The target, a CopG-family ribbon-helix-helix protein from Actinomycetota: MKHRSRRRHTMGDTRTTTIRQDAQQAAELDAVARVDGVSTSEAIRAAIAEHIEKRRRDPAFQERLQRILEEERVVIERLAQ

The starting design, a 79-residue minibinder: SESLIEFLFDLLFAFLVLYQAVKNGIDDVEREVKYGDEEIKVRVDPSLPKKRRKRIVARGYLAVLEMLEEALEEEEEES

In silico complex, binder last:
Amino acid sequence: MKHRSRRRHTMGDTRTTTIRQDAQQAAELDAVARVDGVSTSEAIRAAIAEHIEKRRRDPAFQERLQRILEEERVVIERLAQ
Amino acid sequence: SESLIEFLFDLLFAFLVLYQAVKNGIDDVEREVKYGDEEIKVRVDPSLPKKRRKRIVARGYLAVLEMLEEALEEEEEES
Repeated sequence: MKHRSRRRHTMGDTRTTTIRQDAQQAAELDAVARVDGVSTSEAIRAAIAEHIEKRRRDPAFQERLQRILEEERVVIERLAQ
Repeated sequence: SESLIEFLFDLLFAFLVLYQAVKNGIDDVEREVKYGDEEIKVRVDPSLPKKRRKRIVARGYLAVLEMLEEALEEEEEES
């Protein structure tokens, strides 16, 4: 039997990040996952997605984003050449 | 308008995400950005050399930042 695999770039790659977690927080996360009917990994991914969306929509975050890029403009311009 | 400014901040963030991805060796990252009822994909061809991908992202940053600065100045003049 021949297996043909064709790599496709539809959504991004995966990345493993190792995080040390407080034991009580870990138990709380497991409880949330159990109540929500998802795996702990699914609960973590959802929490990360929610945090990212909350931060990027925050006006103070947007102002800092703009300032950081303005402060790094020379480096960015060099990279753009 | 507020819709344009929101879109430009979403684009700016998308280019920051792409820059972090290239810097960290993550090859295939894209981000969808909404403008009105449309969704626009922001990505850089992962088959390009890393230096080329950084350059493309940097150009995107500069373009969006300039548009955002103009849009914010226009909003201030109207208020």

The site was mostly helical, running from target Ile52 to the C-terminus, with a loop around Asp13 and Arg15 alongside. The binder's first helix covered target Ile52, Phe61, Leu65 and Leu69, while its second lay along the stretch from Leu69 to Gln81. All structures and outcomes here were computed, not measured. Each design was made from the best one so far, the incumbent, and compared with it. Swaps always refer to the binder.

The first design combined R55K and A58I in the second helix, where Arg55 rested against target Ala80 and Gln81, and Ala58 against target Leu79 and Ala80. Predicted binding was sharply reduced. The binder could no longer be placed reliably, so there were no new contacts to read, and this pair alone could not show which swap was responsible.

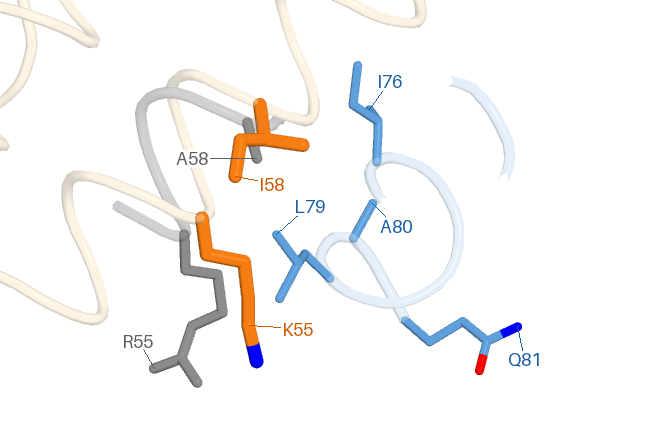
R55K and A58I by target Ile76, Leu79, Ala80 and Gln81, with old side chains gray, new ones orange and target residues blue. Here and below, any dashes link polar atoms that lie close in one sampled model; a bond that most other predictions lack is treated as absent in the text.

L62N replaced a second-helix leucine that lay against target Ile76 and Glu77. This greatly reduced predicted binding and left no trustworthy pose. A small polar amide was probably a poor cover for the target's isoleucine.

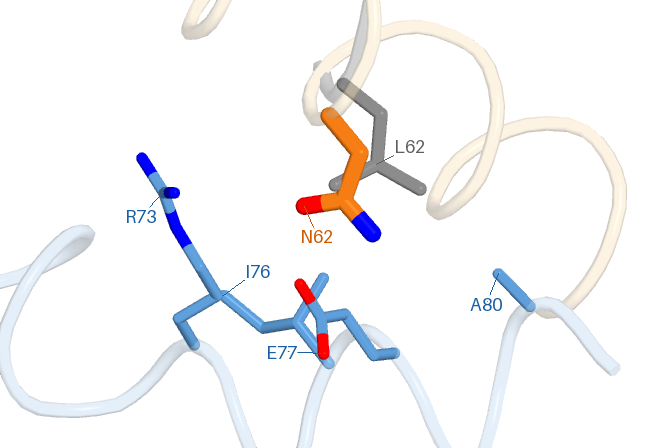
L62N near target Arg73, Ile76, Glu77 and Ala80.

Next came A58I alone, enlarging the alanine that faced target Leu79 and Ala80. Predicted binding fell steeply, and the binder's placement was uncertain. This swap was therefore damaging even without R55K, perhaps because a branched side chain could not fit where a methyl group had.

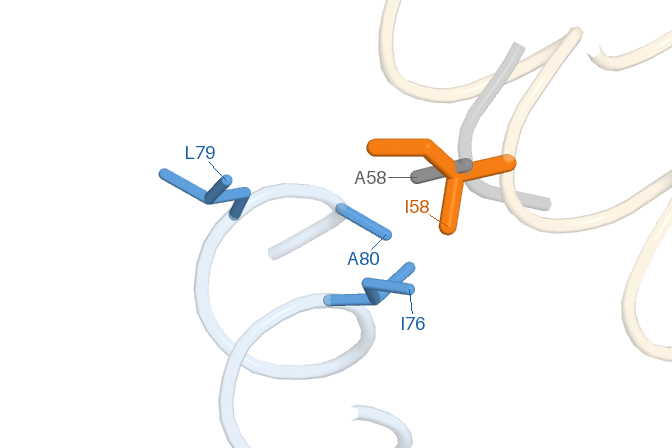
A58I near target Ile76, Leu79 and Ala80.

P46H changed a loop proline with no lasting target contact, while R59L changed a second-helix arginine that touched target Ala80 and hydrogen-bonded to its backbone. The pair reduced predicted binding severely, with no dependable pose. Leucine cannot make that side-chain hydrogen bond, but losing the proline might also have disturbed the binder's loop.

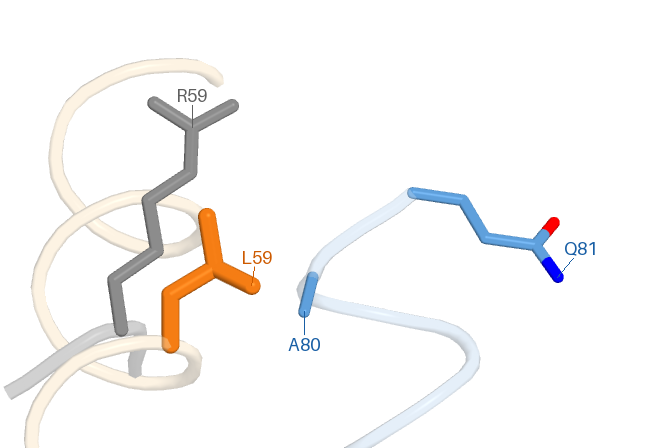
R59L beside target Ala80 and Gln81.

In the binder's first strand, R31F replaced an arginine that formed a salt bridge with target Glu53 and sat near the like-charged target Arg56. Predicted binding was reduced, and no clear binding mode emerged. The salt bridge may have been worth more than any relief from repulsion.

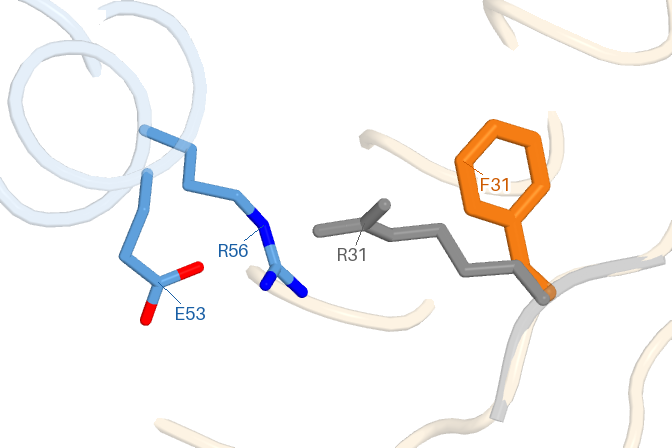
R31F beside target Glu53 and Arg56.

Still on the starting sequence, F9Y and L72K altered one position in each helix. Phe9 leaned on target Gln62, and Leu72 only grazed target Gln66. Predicted binding improved, making this the incumbent. Tyr9 kept the packing and hydrogen-bonded to target Glu63 and Gln66, while Lys72 formed a salt bridge with that glutamate and a hydrogen bond with Gln66. Both plausibly suited this polar edge of the site, though their shares were not separated.

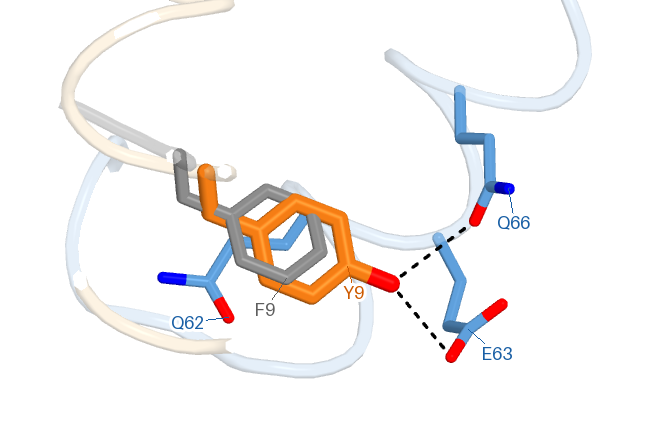
F9Y with target Gln62, Glu63 and Gln66.

F13M changed the first-helix phenylalanine nestled against target Ile52, Arg56 and Phe61. A large reduction in predicted binding followed. Met13 touched target Phe61 and Leu65 but missed Ile52 and Arg56, and binder Arg31 lost its salt bridge to target Glu53. The broad ring seemed to keep this end of the interface seated.

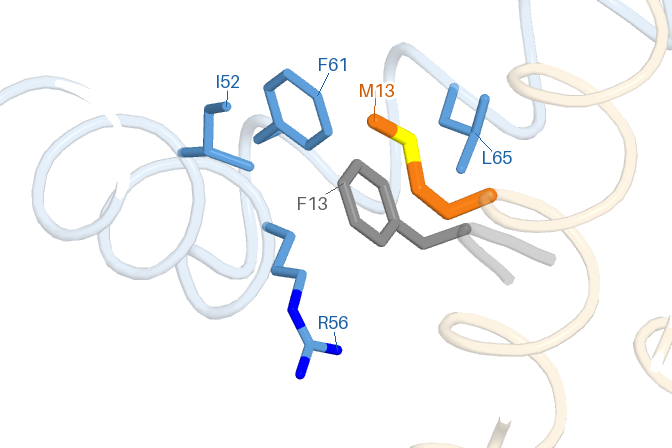
F13M among target Ile52, Arg56, Phe61 and Leu65.

L16Y and D28E came together. Leu16, in the first helix, just brushed target Leu65, and the loop residue Asp28 had no consistent partner in the incumbent. Predicted binding was improved, and both swaps were carried forward. Tyr16 packed against target Leu65 and Leu69, Glu28 touched target Asp13 and made a backbone hydrogen bond to it despite their like charges, and binder Tyr19 reached target Ile76. Fuller coverage of the leucines was a reasonable explanation, although the loop could have contributed.

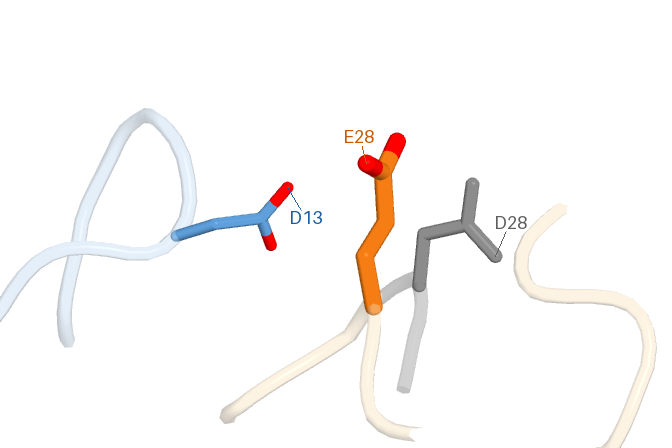
D28E beside target Asp13.

Y61I replaced a second-helix tyrosine that lay on target Leu69 and Ile76 and hydrogen-bonded to the backbone of Leu69. This improved predicted binding and became the incumbent. Ile61 kept both packing partners without the hydrogen bond, and binder Tyr19 lost touch with target Ile76. A compact aliphatic group may have fitted more comfortably, but the contacts alone did not explain the gain.

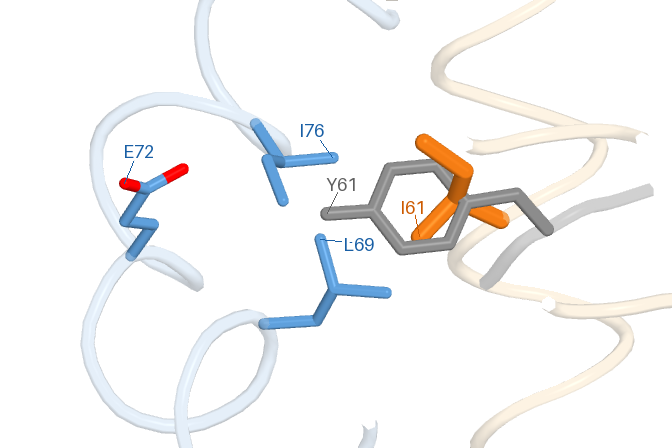
Y61I with target Leu69, Glu72 and Ile76.

D27E and E28Y altered the binder loop, where Asp27 made a backbone hydrogen bond to target Asp13 and Glu28 by now only skimmed it. Predicted binding was essentially unchanged, so the incumbent stayed. Glu27 retained the bond, with its charge near that aspartate, and Tyr28 found no steady partner. A bond through the backbone presumably cared little about side-chain length.

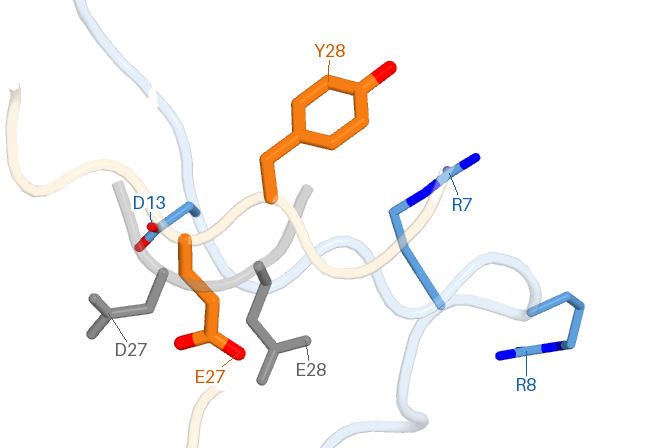
D27E and E28Y near target Arg7, Arg8 and Asp13.

Y19W enlarged a first-helix residue resting on target Leu79, and L68I reshaped a second-helix residue at the fringe of target Gln66. They left predicted binding about where it was and were not kept. Each new side chain repeated its predecessor's contact, suggesting that the larger ring found nothing more to cover.

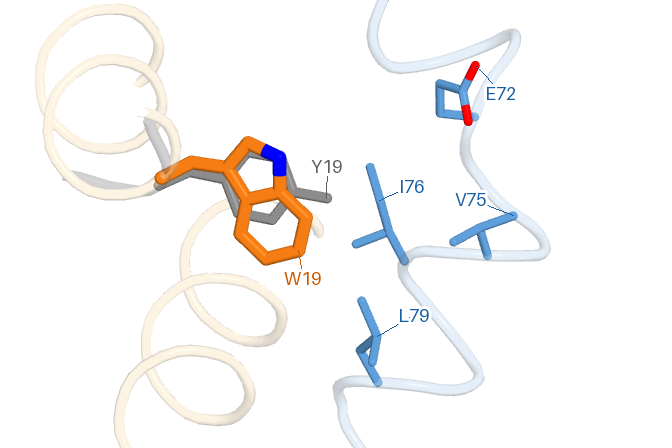
Y19W with target Glu72, Val75, Ile76 and Leu79.

D27W was paired with L62M, changing the loop aspartate bonded to target Asp13 and the leucine on target Ile76 and Glu77. Predicted binding held level, and the incumbent remained. Trp27 traded the backbone bond for packing on target His9, while Met62 kept the leucine's partners. Set beside L62N, this suggested that position 62 needed hydrophobic character more than an exact shape.

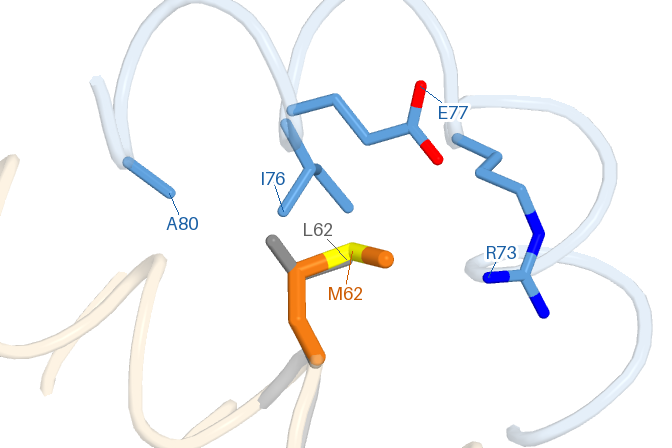
L62M near target Arg73, Ile76, Glu77 and Ala80.

N24Y and S47W put aromatics at Asn24, a first-helix residue in faint contact with target Arg15, and Ser47, a loop residue with no regular partner. There was no appreciable change in predicted binding, and neither was retained. Tyr24 still hardly reached the arginine, and Trp47 met target His9, apparently too peripheral a contact to matter.

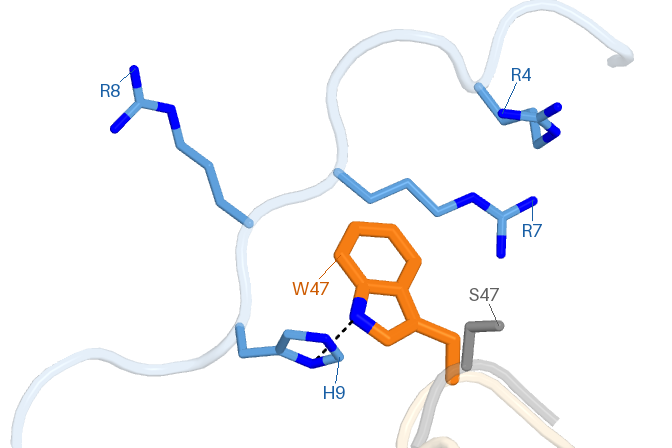
S47W near target Arg4, Arg7, Arg8 and His9.

F13L and R59N followed. In the incumbent, Phe13 contacted target Ile52, Arg56, Phe61 and Leu65, and Arg59 still held target Ala80. Predicted binding was reduced. Asn59 preserved the packing and backbone hydrogen bond, but Leu13 missed target Ile52. Binder Arg31 also parted from target Glu53, and binder Ile26 from target Arg15, although binder Glu6 gained a hydrogen bond to target Gln62. The contacts pointed toward F13L without isolating it.

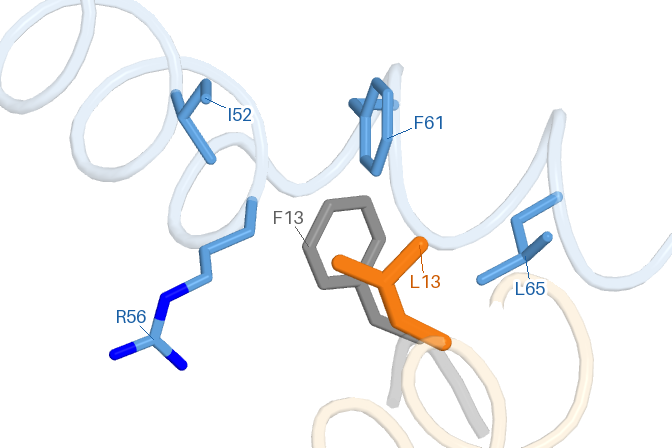
F13L among target Ile52, Arg56, Phe61 and Leu65.

F13L then appeared with L68A, changing that same phenylalanine and trimming the leucine that grazed target Gln66. Predicted binding dropped far below the incumbent's. Ala68 had no persistent contact, Leu13 again missed target Ile52, and the salt bridge from binder Arg31 again disappeared. Every replacement of Phe13 had shared those last losses, which argued for a role of the ring, though the contacts did not explain why this pair fared worse than the previous one.

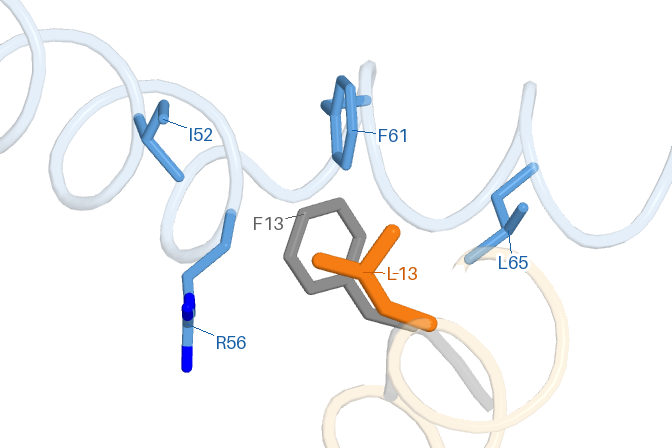
F13L, from the design with L68A, among target Ile52, Arg56, Phe61 and Leu65.

E28N changed the loop residue skimming target Asp13, and E69P replaced a second-helix glutamate that was salt-bridged to target Arg73 but close to target Glu70. Predicted binding was roughly unchanged, and the incumbent stood. Asn28 stayed marginal, while Pro69 made a backbone hydrogen bond to target Gln66 and binder Lys72 lost its bond to that glutamine. Binder Glu66 took over the salt bridge, which may have compensated, although proline is usually risky in a helix.

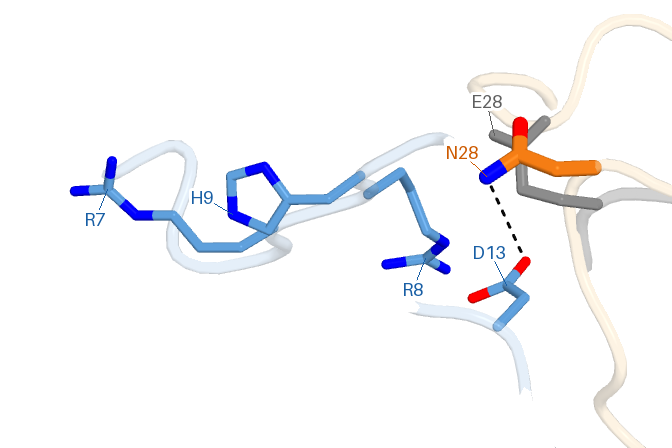
E28N near target Arg7, Arg8, His9 and Asp13.

E6Q neutralized a first-helix glutamate that had no stable contact with the target. With predicted binding effectively the same, it was not adopted. Gln6 only brushed target Gln62, so the charge here probably mattered little.

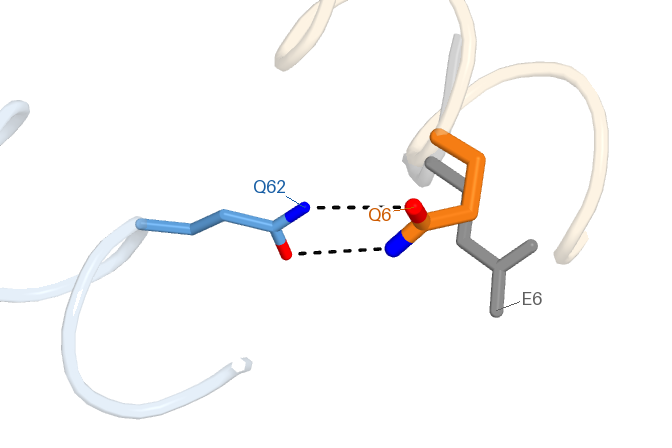
E6Q beside target Gln62.

D10S and L12F both fell in the first helix, where Asp10 formed a salt bridge with target Arg56 and Leu12 fitted against target Leu65, Gln66 and Leu69. Together they reduced predicted binding. Ser10 offered the arginine only a hydrogen bond. Phe12 kept the leucine's partners, but binder Phe13 lost target Leu65, and binder Ile61 and Leu65 both lost target Leu69. The missing charge, a bulky ring displacing its neighbors, or both could have been responsible.

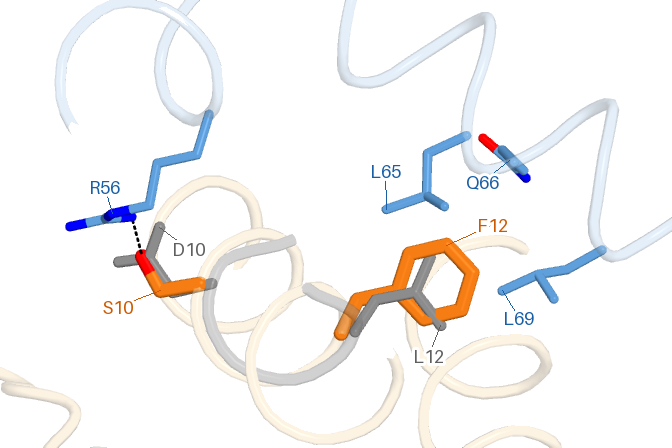
D10S and L12F with target Arg56, Leu65, Gln66 and Leu69.

L68Q put an amide in place of the second-helix leucine at the edge of target Gln66. Predicted binding came out about unchanged, and the swap was dropped. Gln68 hydrogen-bonded to that glutamine, while binder Tyr9 left it for target Leu65 and the backbone of Arg56, and binder Leu12 lost target Leu65 and Gln66. Gains and losses seemed to cancel.

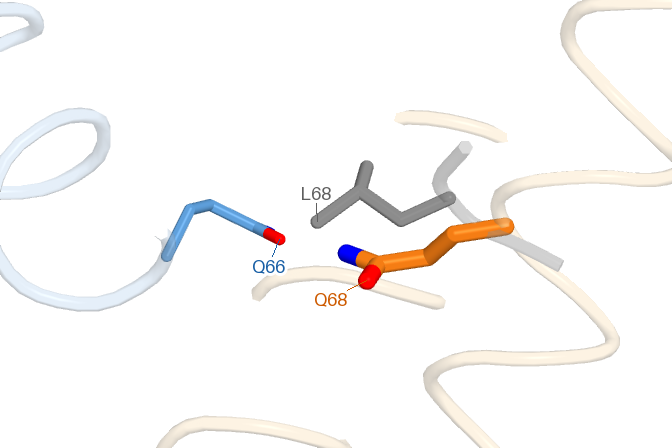
L68Q beside target Gln66.

The best design overall was the one completed by Y61I, which also carried F9Y, L16Y, D28E and L72K. Its predicted binding was greatly improved over the start, and its interface was modelled with confidence.

Its sequence: SESLIEFLYDLLFAFYVLYQAVKNGIDEVEREVKYGDEEIKVRVDPSLPKKRRKRIVARGILAVLEMLEEAKEEEEEES

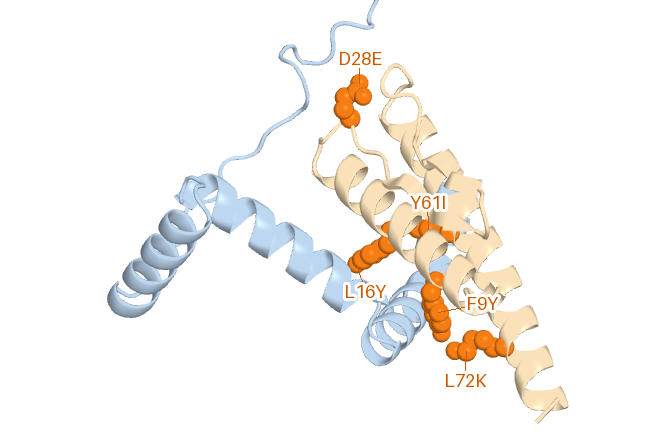
The final complex, with the target pale blue, the binder pale orange and side chains that differ from the start as orange spheres.

For this target, the predictions favored a closely fitted hydrophobic face with polar partners at its edges. On the binder, that meant phenylalanine at 13 reaching target Ile52 and Phe61, Leu12 and Tyr16 over target Leu65 and Leu69, and isoleucine at 61 with leucine or methionine at 62 against target Ile76. Near target Ala80, they favored a small residue at binder position 58 and probably a hydrogen-bond donor at 59. Around the rim, binder Asp10 and Arg31 paired with target Arg56 and Glu53, while binder Tyr9 and Lys72, tested only together, engaged target Glu63 and Gln66.

The predictions argued against bulk at binder position 58, a small polar residue at 62, losing the ring at 13, phenylalanine for Arg31, and D10S combined with L12F. Extra aromatic bulk in the binder's loops or at positions 19 and 24 brought no predicted gain in the combinations tried.